User: What chemical problem does this site on THO complex subunit 6 homolog, from Percomorphaceae, pose for a 70-residue minibinder?

Target: TDSRVFQSCARPQYGKWISCLTTDSDWMLCGGGPSLSLWHLRSLSPTSIFPLTGCQRQTSFYQDMILAVGEGPSVAHCLLGGEVKAQIPCTPQSLNTLQLNTNSAEHRMLTVGGSSNHIDVFTNLSYRAFSLSF

Starting binder: SLKEYIKEALEFIKMLEGVPDDEVKKQMMRNFMKQVMAEAKNDPDVDVELLERAFKIIWKLYFGEDLDDN

Computed backbone of the complex, before any changes:
């Protein structure tokens, strides 16, 4: 793990603070001011840097992908290799929370919330099924 | 578990944003990491080596320099 990879994550306009950390097995996602990055803990090897705008506030591993929410109004769907596959629009202008419930492949549910009184619910990760308000 | 300790580390880092002096932040983070590592050594569910490696990555991303080996 050399300094060049860490420098590639740095984004001075967003600062150095860290707002999301997620682990799964030997892997860690880290982001915030620095670009969201995926690391293999046993080798200290960076695997991917995700070119997402804004600061990420929460991430989750899902199958062979990564889901991320942050300052923008979209849930980013990323491949583990660093490609941003899609950015799916949500009702809140900024997102703070994502929750993934996978009781089975047939009953997956993703909920996201943020800077509004709406919680968006996805039963297909590419399509918002409905929005709850409170 | 590793997930629980990393969640605790994130909450600690968010608290650090209220501290204006970078050297104070570093000392607070060193103390936090030392405490967590001591707890993890007594936790059979935690791979202490993975936790230490996670802390090294977090430190370098947050402060822009390598974590002191001492």
């Amino acid at each position: 793990t050399d300094s060049r990879v860490f420098q590639s994550c740095a984004r001075p306009q967003y600062g150095k603070w860290i707002s999301c950390l997620t682990t799964d097995s030997d892997w860690m996602l880290c982001g915030g001011g620095p670009s969201l990055s995926l690391w293999h803990l046993r080798s200290l090897s960076p695997t991917s840097i995700f070119p997402l705008t804004g600061c990420q506030r929460q991430t989750s591993f899902y199958q062979d992908m990564i889901l991320a929410v942050g300052e923008g109004p979209s849930v980013a769907h990323c491949l583990l290799g660093g490609e941003v596959k899609a950015q799916i629009p949500c009702t809140p202008q900024s997102l703070n929370t994502l929750q993934l419930n996978t009781n089975s492949a047939e009953h997956r549910m993703l909920t996201v919330g943020g800077s509004s009184n709406h919680i968006d619910v996805f039963t297909n990760l590419s399509y918002r099924a409905f929005s709850l308000s409170f | 578990s590793l997930k629980e300790y990393i969640k605790e580390a994130l909450e600690f880092i968010k608290m650090l944003e209220g501290v204006p002096d970078d050297e104070v932040k570093k000392q607070m983070m060193r103390n936090f990491m030392k405490q967590v590592m001591a707890e993890a050594k007594n936790d059979p569910d935690v791979d202490v080596e993975l936790l230490e490696r996670a802390f090294k990555i977090i430190w370098k991303l947050y402060f822009g320099e390598d974590l002191d080996d001492n």

Advisor: The site mixes greasy side chains with positive charges and polar backbone, so a binder must cover the former without stranding the latter away from water. The starting binder lays helix 1 along the target's Trp17 to Thr23, while helix 3 reaches the target's Phe6, Met28, Trp39, Leu41 and Arg42. All structures and changes in binding described here are computed, and none is measured.

User: With the starting binder as the baseline, what comes of swapping its Leu10 to Trp and Arg53 to Glu?

Advisor: Predicted affinity falls steeply, and no reliable bound structure emerges. In the baseline, Leu10 rests on the target's Ile18 through Leu21, and Arg53 hydrogen-bonds to the backbone of the target's Arg42. Tryptophan may be too bulky, but either swap could be responsible.

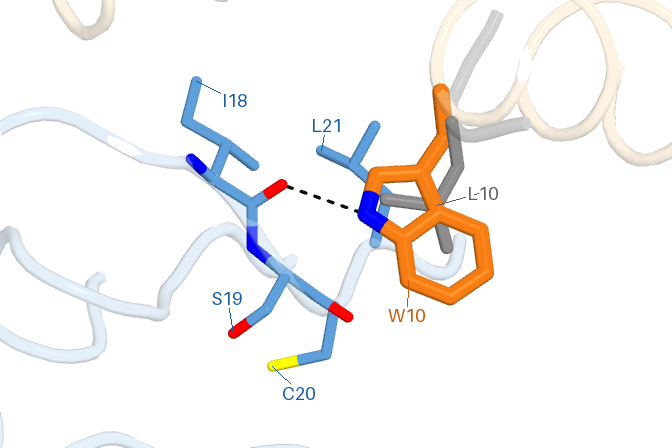
Leu10 to Trp beside the target's Ile18, Ser19, Cys20 and Leu21, with the old side chain gray, the new one orange and target residues blue. Each close-up shows one of several predicted models, with close polar atoms joined by dashes; the description keeps to bonds found in a majority of the models.

User: What about Leu10 to Phe with Leu61 to Ile?

Advisor: Predicted affinity falls. Phe10 keeps leucine's partners, whereas Ile61 leaves the target's Phe6 and Cys9 for Ile18 and Trp39, retaining Cys30. Branching nearer the backbone may spoil the fit at 61, though the ring at 10 could also contribute.

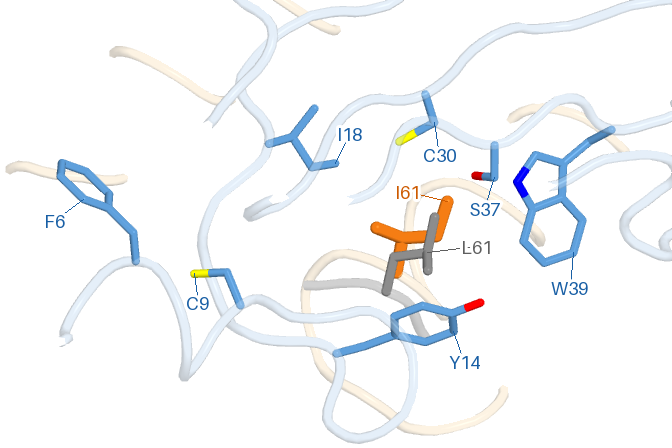
Leu61 to Ile among the target's Phe6, Cys9, Ile18, Cys30 and Trp39.

User: And Arg53 to Tyr with Ile58 to Ala?

Advisor: There is a large fall in predicted affinity, with no trustworthy pose. Ile58 covers the target's Leu21 and Met28, so alanine probably leaves a hydrophobic gap. Tyrosine's share of the loss is unknown.

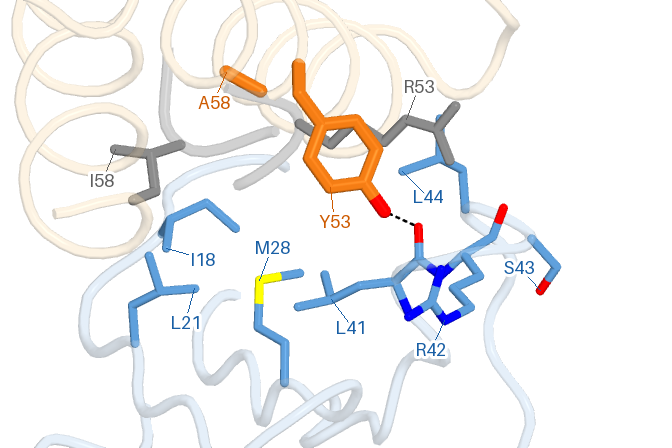
Arg53 to Tyr and Ile58 to Ala near the target's Leu21, Met28, Leu41 and Arg42.

User: How do Lys3 to Gln and Glu17 to Gln fare?

Advisor: Predicted affinity rises, and this design becomes the baseline. Lys3 only grazes the target's Thr23, but Gln3 hydrogen-bonds to that residue and to the backbone at Leu21 and Thr23, while touching Thr22. An amide both donates and accepts hydrogen bonds, which suits exposed strand backbone. The binder's Gln17 stays against the target's Trp17, so position 3 is the likelier source, though it is not isolated. The binder's Glu49 also gains a salt bridge to the target's Arg42.

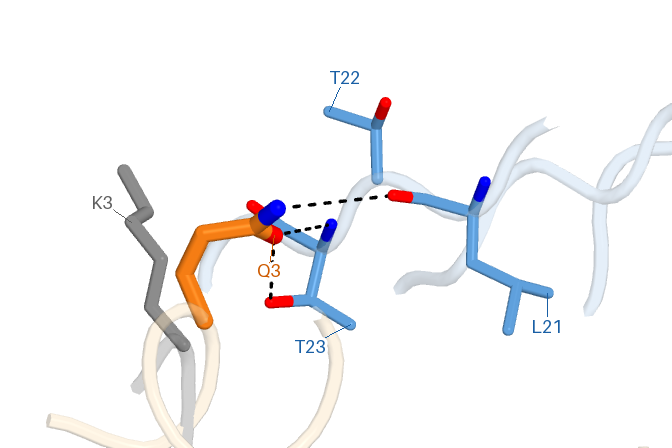
Lys3 to Gln beside the target's Leu21, Thr22 and Thr23.

User: What happens with Gln17 to Leu and Ile57 to Met?

Advisor: The design loses any dependable pose, and predicted affinity falls sharply. Gln17 leans on the target's Trp17, and Ile57 on its Met28, Trp39 and Leu44. Flexible methionine may fill that patch less well than compact isoleucine, although Leu17 is also a suspect.

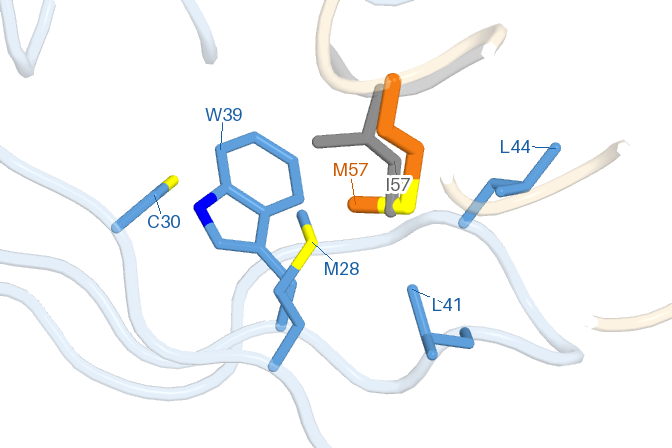
Ile57 to Met near the target's Met28, Trp39, Leu41 and Leu44.

User: Suppose Arg53 goes to Asp and Tyr62 to Gln?

Advisor: That raises predicted affinity, and both swaps enter the baseline. Tyr62 simply lies against the target's Lys16, Trp17 and Ile18, whereas Gln62 hydrogen-bonds to the backbone of Lys16 and Ile18 and still touches Trp17. The binder's Ile13, Leu16 and Lys25 also settle onto that tryptophan. Asp53 keeps arginine's contacts with the target's Leu41 and Leu44, while the Glu49 salt bridge disappears. Replacing the large ring plausibly lets the binder sit closer, but the two swaps share the result.

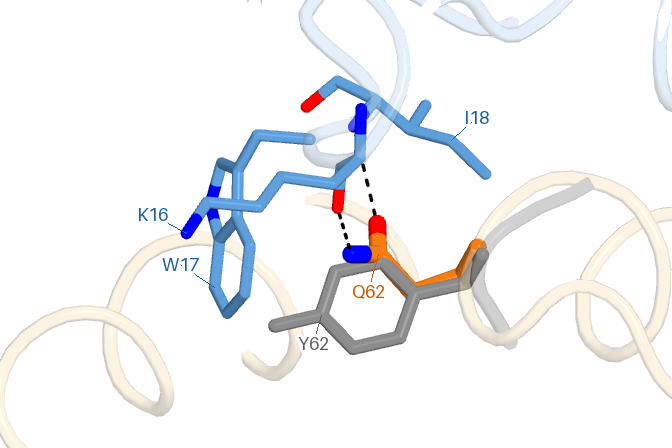
Tyr62 to Gln beside the target's Lys16, Trp17 and Ile18.

User: What does Ile6 to His do alongside Ile57 to Met?

Advisor: Predicted affinity falls a long way, leaving no credible pose. Histidine puts a polar ring where Ile6 covers the target's Leu21 and Thr23. Met57 has now appeared in two such losses, which casts suspicion on it without proving it the cause.

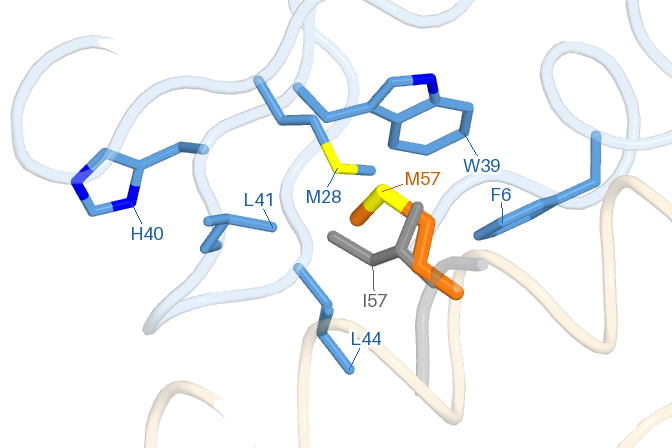
Ile57 to Met with the target's Met28, Trp39, Leu41 and Leu44.

User: How about Asp53 to Ala and Ala54 to Thr?

Advisor: Predicted affinity is essentially unchanged, so the baseline stays. Ala53 keeps the target's Leu41 but loses Leu44, and Thr54 meets its Met28 and Leu41 just as alanine does. The binder's Glu49 regains its salt bridge to the target's Arg42, perhaps offsetting the lost contact.

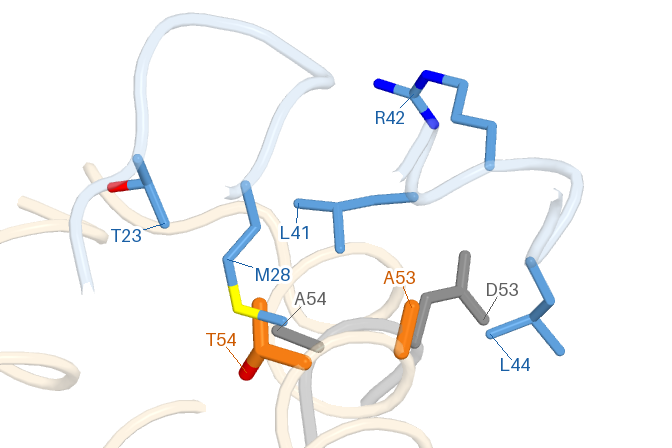
Asp53 to Ala and Ala54 to Thr near the target's Met28, Leu41, Arg42 and Leu44.

User: And Ala54 to Leu with Asp66 to Pro?

Advisor: Here predicted affinity falls. Leu54 touches the target's Met28 but loses Leu41, suggesting that a space which accepts alanine or threonine is tight for leucine. Position 66, in a loop, has no lasting target contact either way, although proline could alter the binder's own shape.

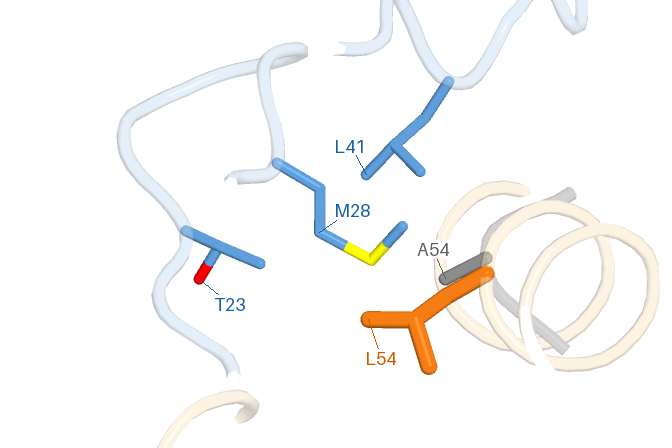
Ala54 to Leu beside the target's Thr23, Met28 and Leu41.

User: What follows from Leu10 to Tyr and Lys14 to Glu?

Advisor: A fall in predicted affinity follows. Tyr10 adds a hydrogen bond to the backbone of the target's Ser19 but loses Leu21, and position 14 only brushes the target before and after. The binder's Leu16 and Lys25 leave the target's Trp17, and Gln62 loses its bond to Lys16. The larger ring may wedge this end of the interface open.

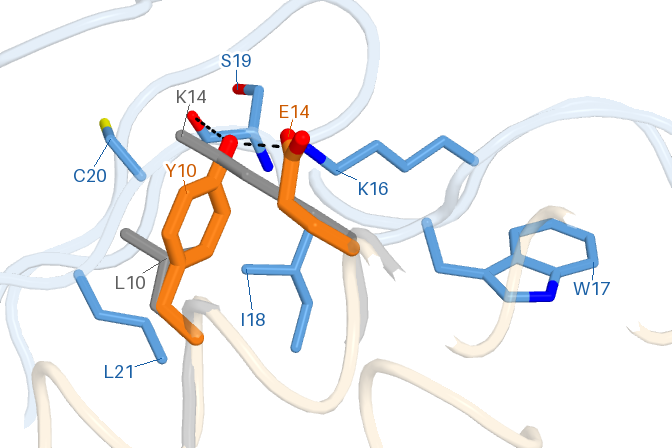
Leu10 to Tyr and Lys14 to Glu along the target's Lys16 through Leu21.

User: What is the result of Ile6 to Met with Lys25 to Gln?

Advisor: Predicted affinity rises, making this the new baseline. Met6 covers the target's Leu21 and Thr23 as isoleucine does. Gln25, on helix 2, stays against the target's Trp17 and gains a hydrogen bond to its Lys16. Trading a positive charge for an acceptor beside a lysine makes chemical sense, though a better fit by methionine may count too.

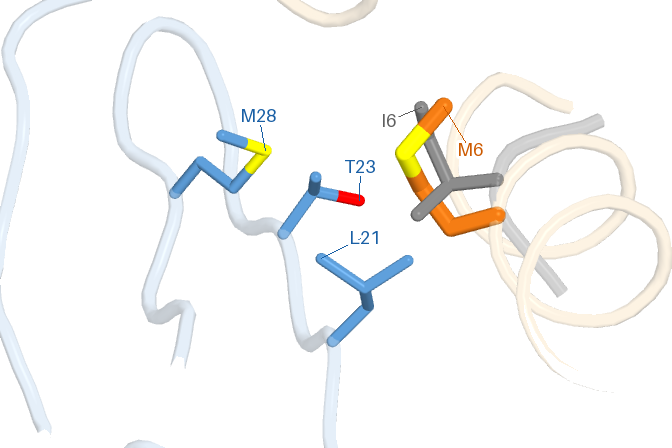
Ile6 to Met near the target's Leu21, Thr23 and Met28.

User: What about Met15 to Arg with Asp53 to Ala?

Advisor: Predicted affinity holds level, and neither swap is kept. Position 15 makes no regular contact with the target. Ala53 retains the target's Leu41 and Leu44, and the binder's Glu49 again pairs with Arg42, to no net benefit.

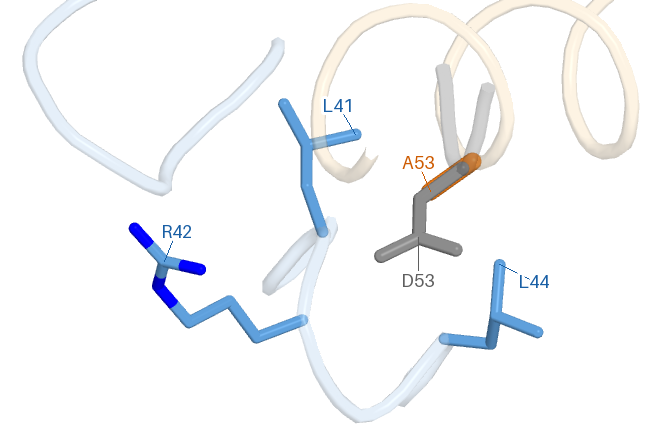
Asp53 to Ala beside the target's Leu41, Arg42 and Leu44.

User: And Leu10 to Glu with Gln62 to Arg?

Advisor: Predicted affinity falls heavily. Glu10 keeps only the target's Ser19, abandoning Ile18 and Cys20. Arg62 forfeits both backbone hydrogen bonds and brings a positive charge near the target's Lys16, which also loses its bond to the binder's Gln25. Lost hydrophobic cover and charge repulsion probably both contribute.

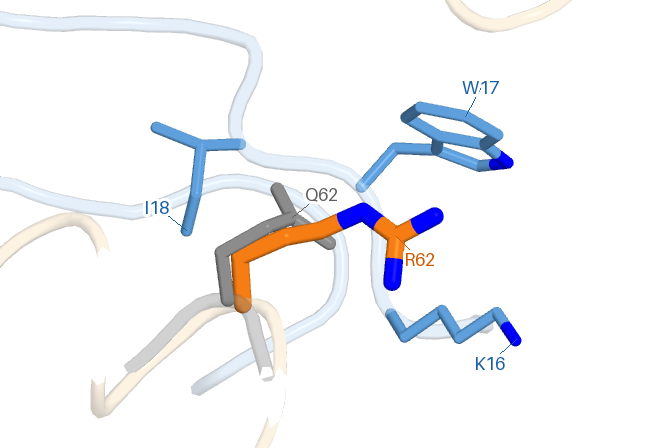
Gln62 to Arg beside the target's Lys16, Trp17 and Ile18.

User: How does Gln25 to Arg fare with Asp53 to Ala?

Advisor: Predicted affinity hardly moves, and the baseline stands. Arg25 remains on the target's Trp17 but replaces the hydrogen bond to Lys16 with a nearby like charge. Ala53 keeps its contacts, and the Glu49 salt bridge returns. The contacts leave it unclear why the repulsion costs so little, which cautions against crediting Gln25 alone for the earlier gain.

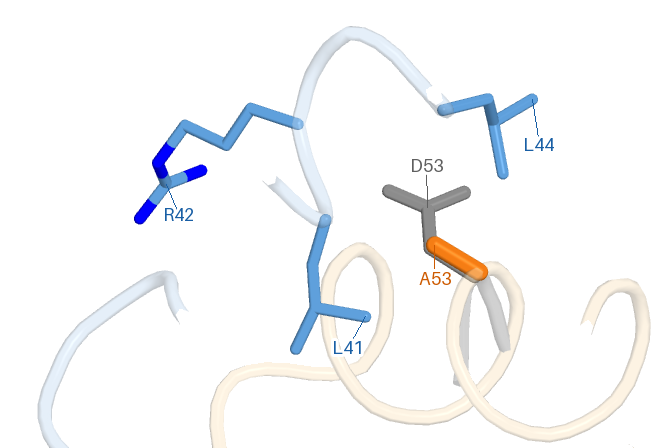
Asp53 to Ala with the target's Leu41, Arg42 and Leu44.

User: What do Gln35 to Asp and Lys60 to Glu do?

Advisor: They leave predicted affinity about where it is, and are not carried forward. Position 35 has no consistent target partner. Glu60 lies against the target's Phe6 as lysine does, so that contact probably uses the side chain's carbon stem more than its charge.

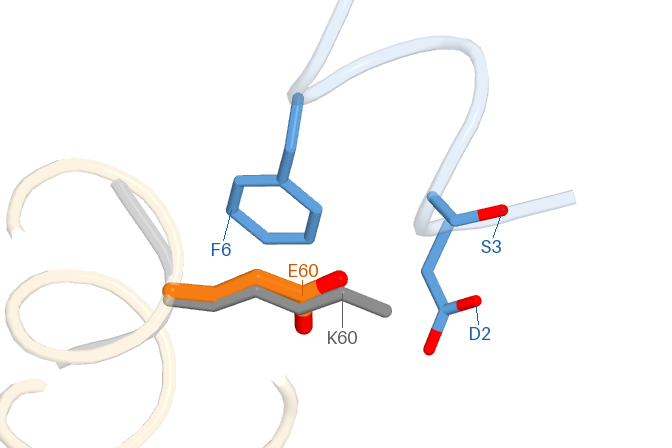
Lys60 to Glu near the target's Asp2, Ser3 and Phe6.

User: And Lys60 to Glu with Asp68 to Pro?

Advisor: Again predicted affinity is steady, as is the baseline. Glu60 still touches the target's Phe6, and loop position 68 finds no stable partner with either side chain. Reversing the charge at 60 appears tolerated in both pairings.

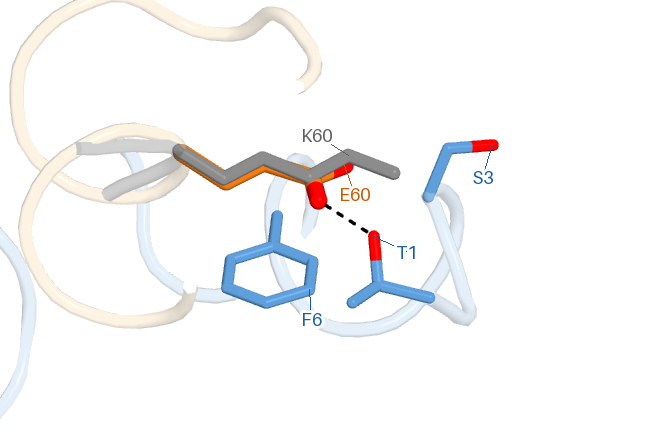
Lys60 to Glu near the target's Thr1, Ser3 and Phe6.

User: What comes of Gln25 to Ser and Leu61 to Lys?

Advisor: Predicted affinity falls drastically, and no convincing pose remains. Leu61 nestles among the target's Phe6, Cys9, Cys30 and Trp39, where burying a charge should be costly. That is the likelier cause, though serine may also be too short to keep Gln25's contacts with the target's Lys16 and Trp17.

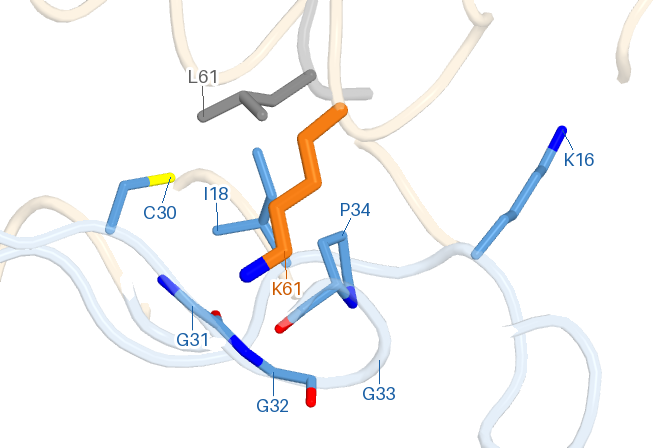
Leu61 to Lys, laid onto the baseline's pose, near the target's Lys16, Ile18, Cys30 and Pro34.

User: What about Ile13 to Leu with Asp53 to Ala?

Advisor: No real change in predicted affinity results, so the baseline is retained. Leu13 covers the target's Trp17 and Ile18 as isoleucine does, and Ala53 keeps its Leu41 and Leu44. The binder's Glu49 pairs with the target's Arg42, while Gln62 loses some packing against Ile18.

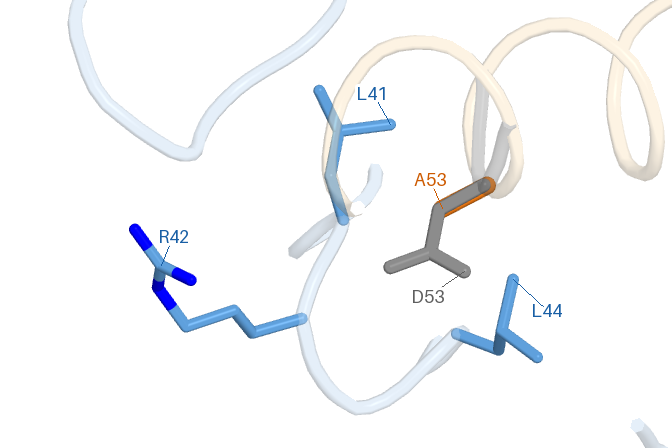
Asp53 to Ala next to the target's Leu41, Arg42 and Leu44.

User: Which design is best overall?

Advisor: It is the one carrying Lys3 to Gln, Ile6 to Met, Glu17 to Gln, Lys25 to Gln, Arg53 to Asp and Tyr62 to Gln. Its predicted affinity is far above the starting binder's, and its interface is modelled with confidence.

Final binder: SLQEYMKEALEFIKMLQGVPDDEVQKQMMRNFMKQVMAEAKNDPDVDVELLEDAFKIIWKLQFGEDLDDN

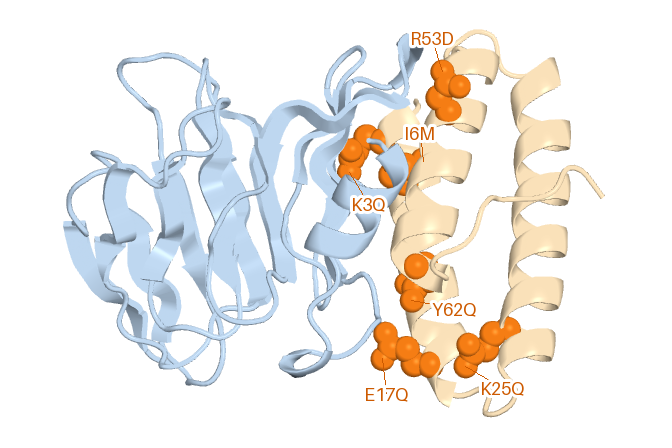
The whole final complex, with the target pale blue, the binder pale orange and side chains that differ from the start as orange spheres.

User: So what does this target want from a binder?

Advisor: The predictions favor a close-fitting aliphatic core bordered by neutral hydrogen-bonding groups, though every inference rests on paired swaps. In the core, the binder's Met6 and Leu10 cover the target's Ile18 to Thr23 stretch. Its Ile57, Ile58 and Leu61 cover the patch that includes the target's Phe6, Met28, Cys30 and Trp39. Position 13 takes isoleucine or leucine against the target's Trp17, and position 54 suits something small.

At the borders, glutamines at binder positions 3 and 62 bond to exposed target backbone, while Gln17 and Gln25 rest on the target's Trp17. The binder's Asp22 and Asp47 pair with the target's Lys16 and Arg42, respectively. Position 53 accepts aspartate or alanine, and position 60 accepts either charge.

The predictions argue against rings or a negative charge at 10, histidine at 6, leucine at 54, methionine at 57, alanine at 58, isoleucine or lysine at 61, and arginine at 62.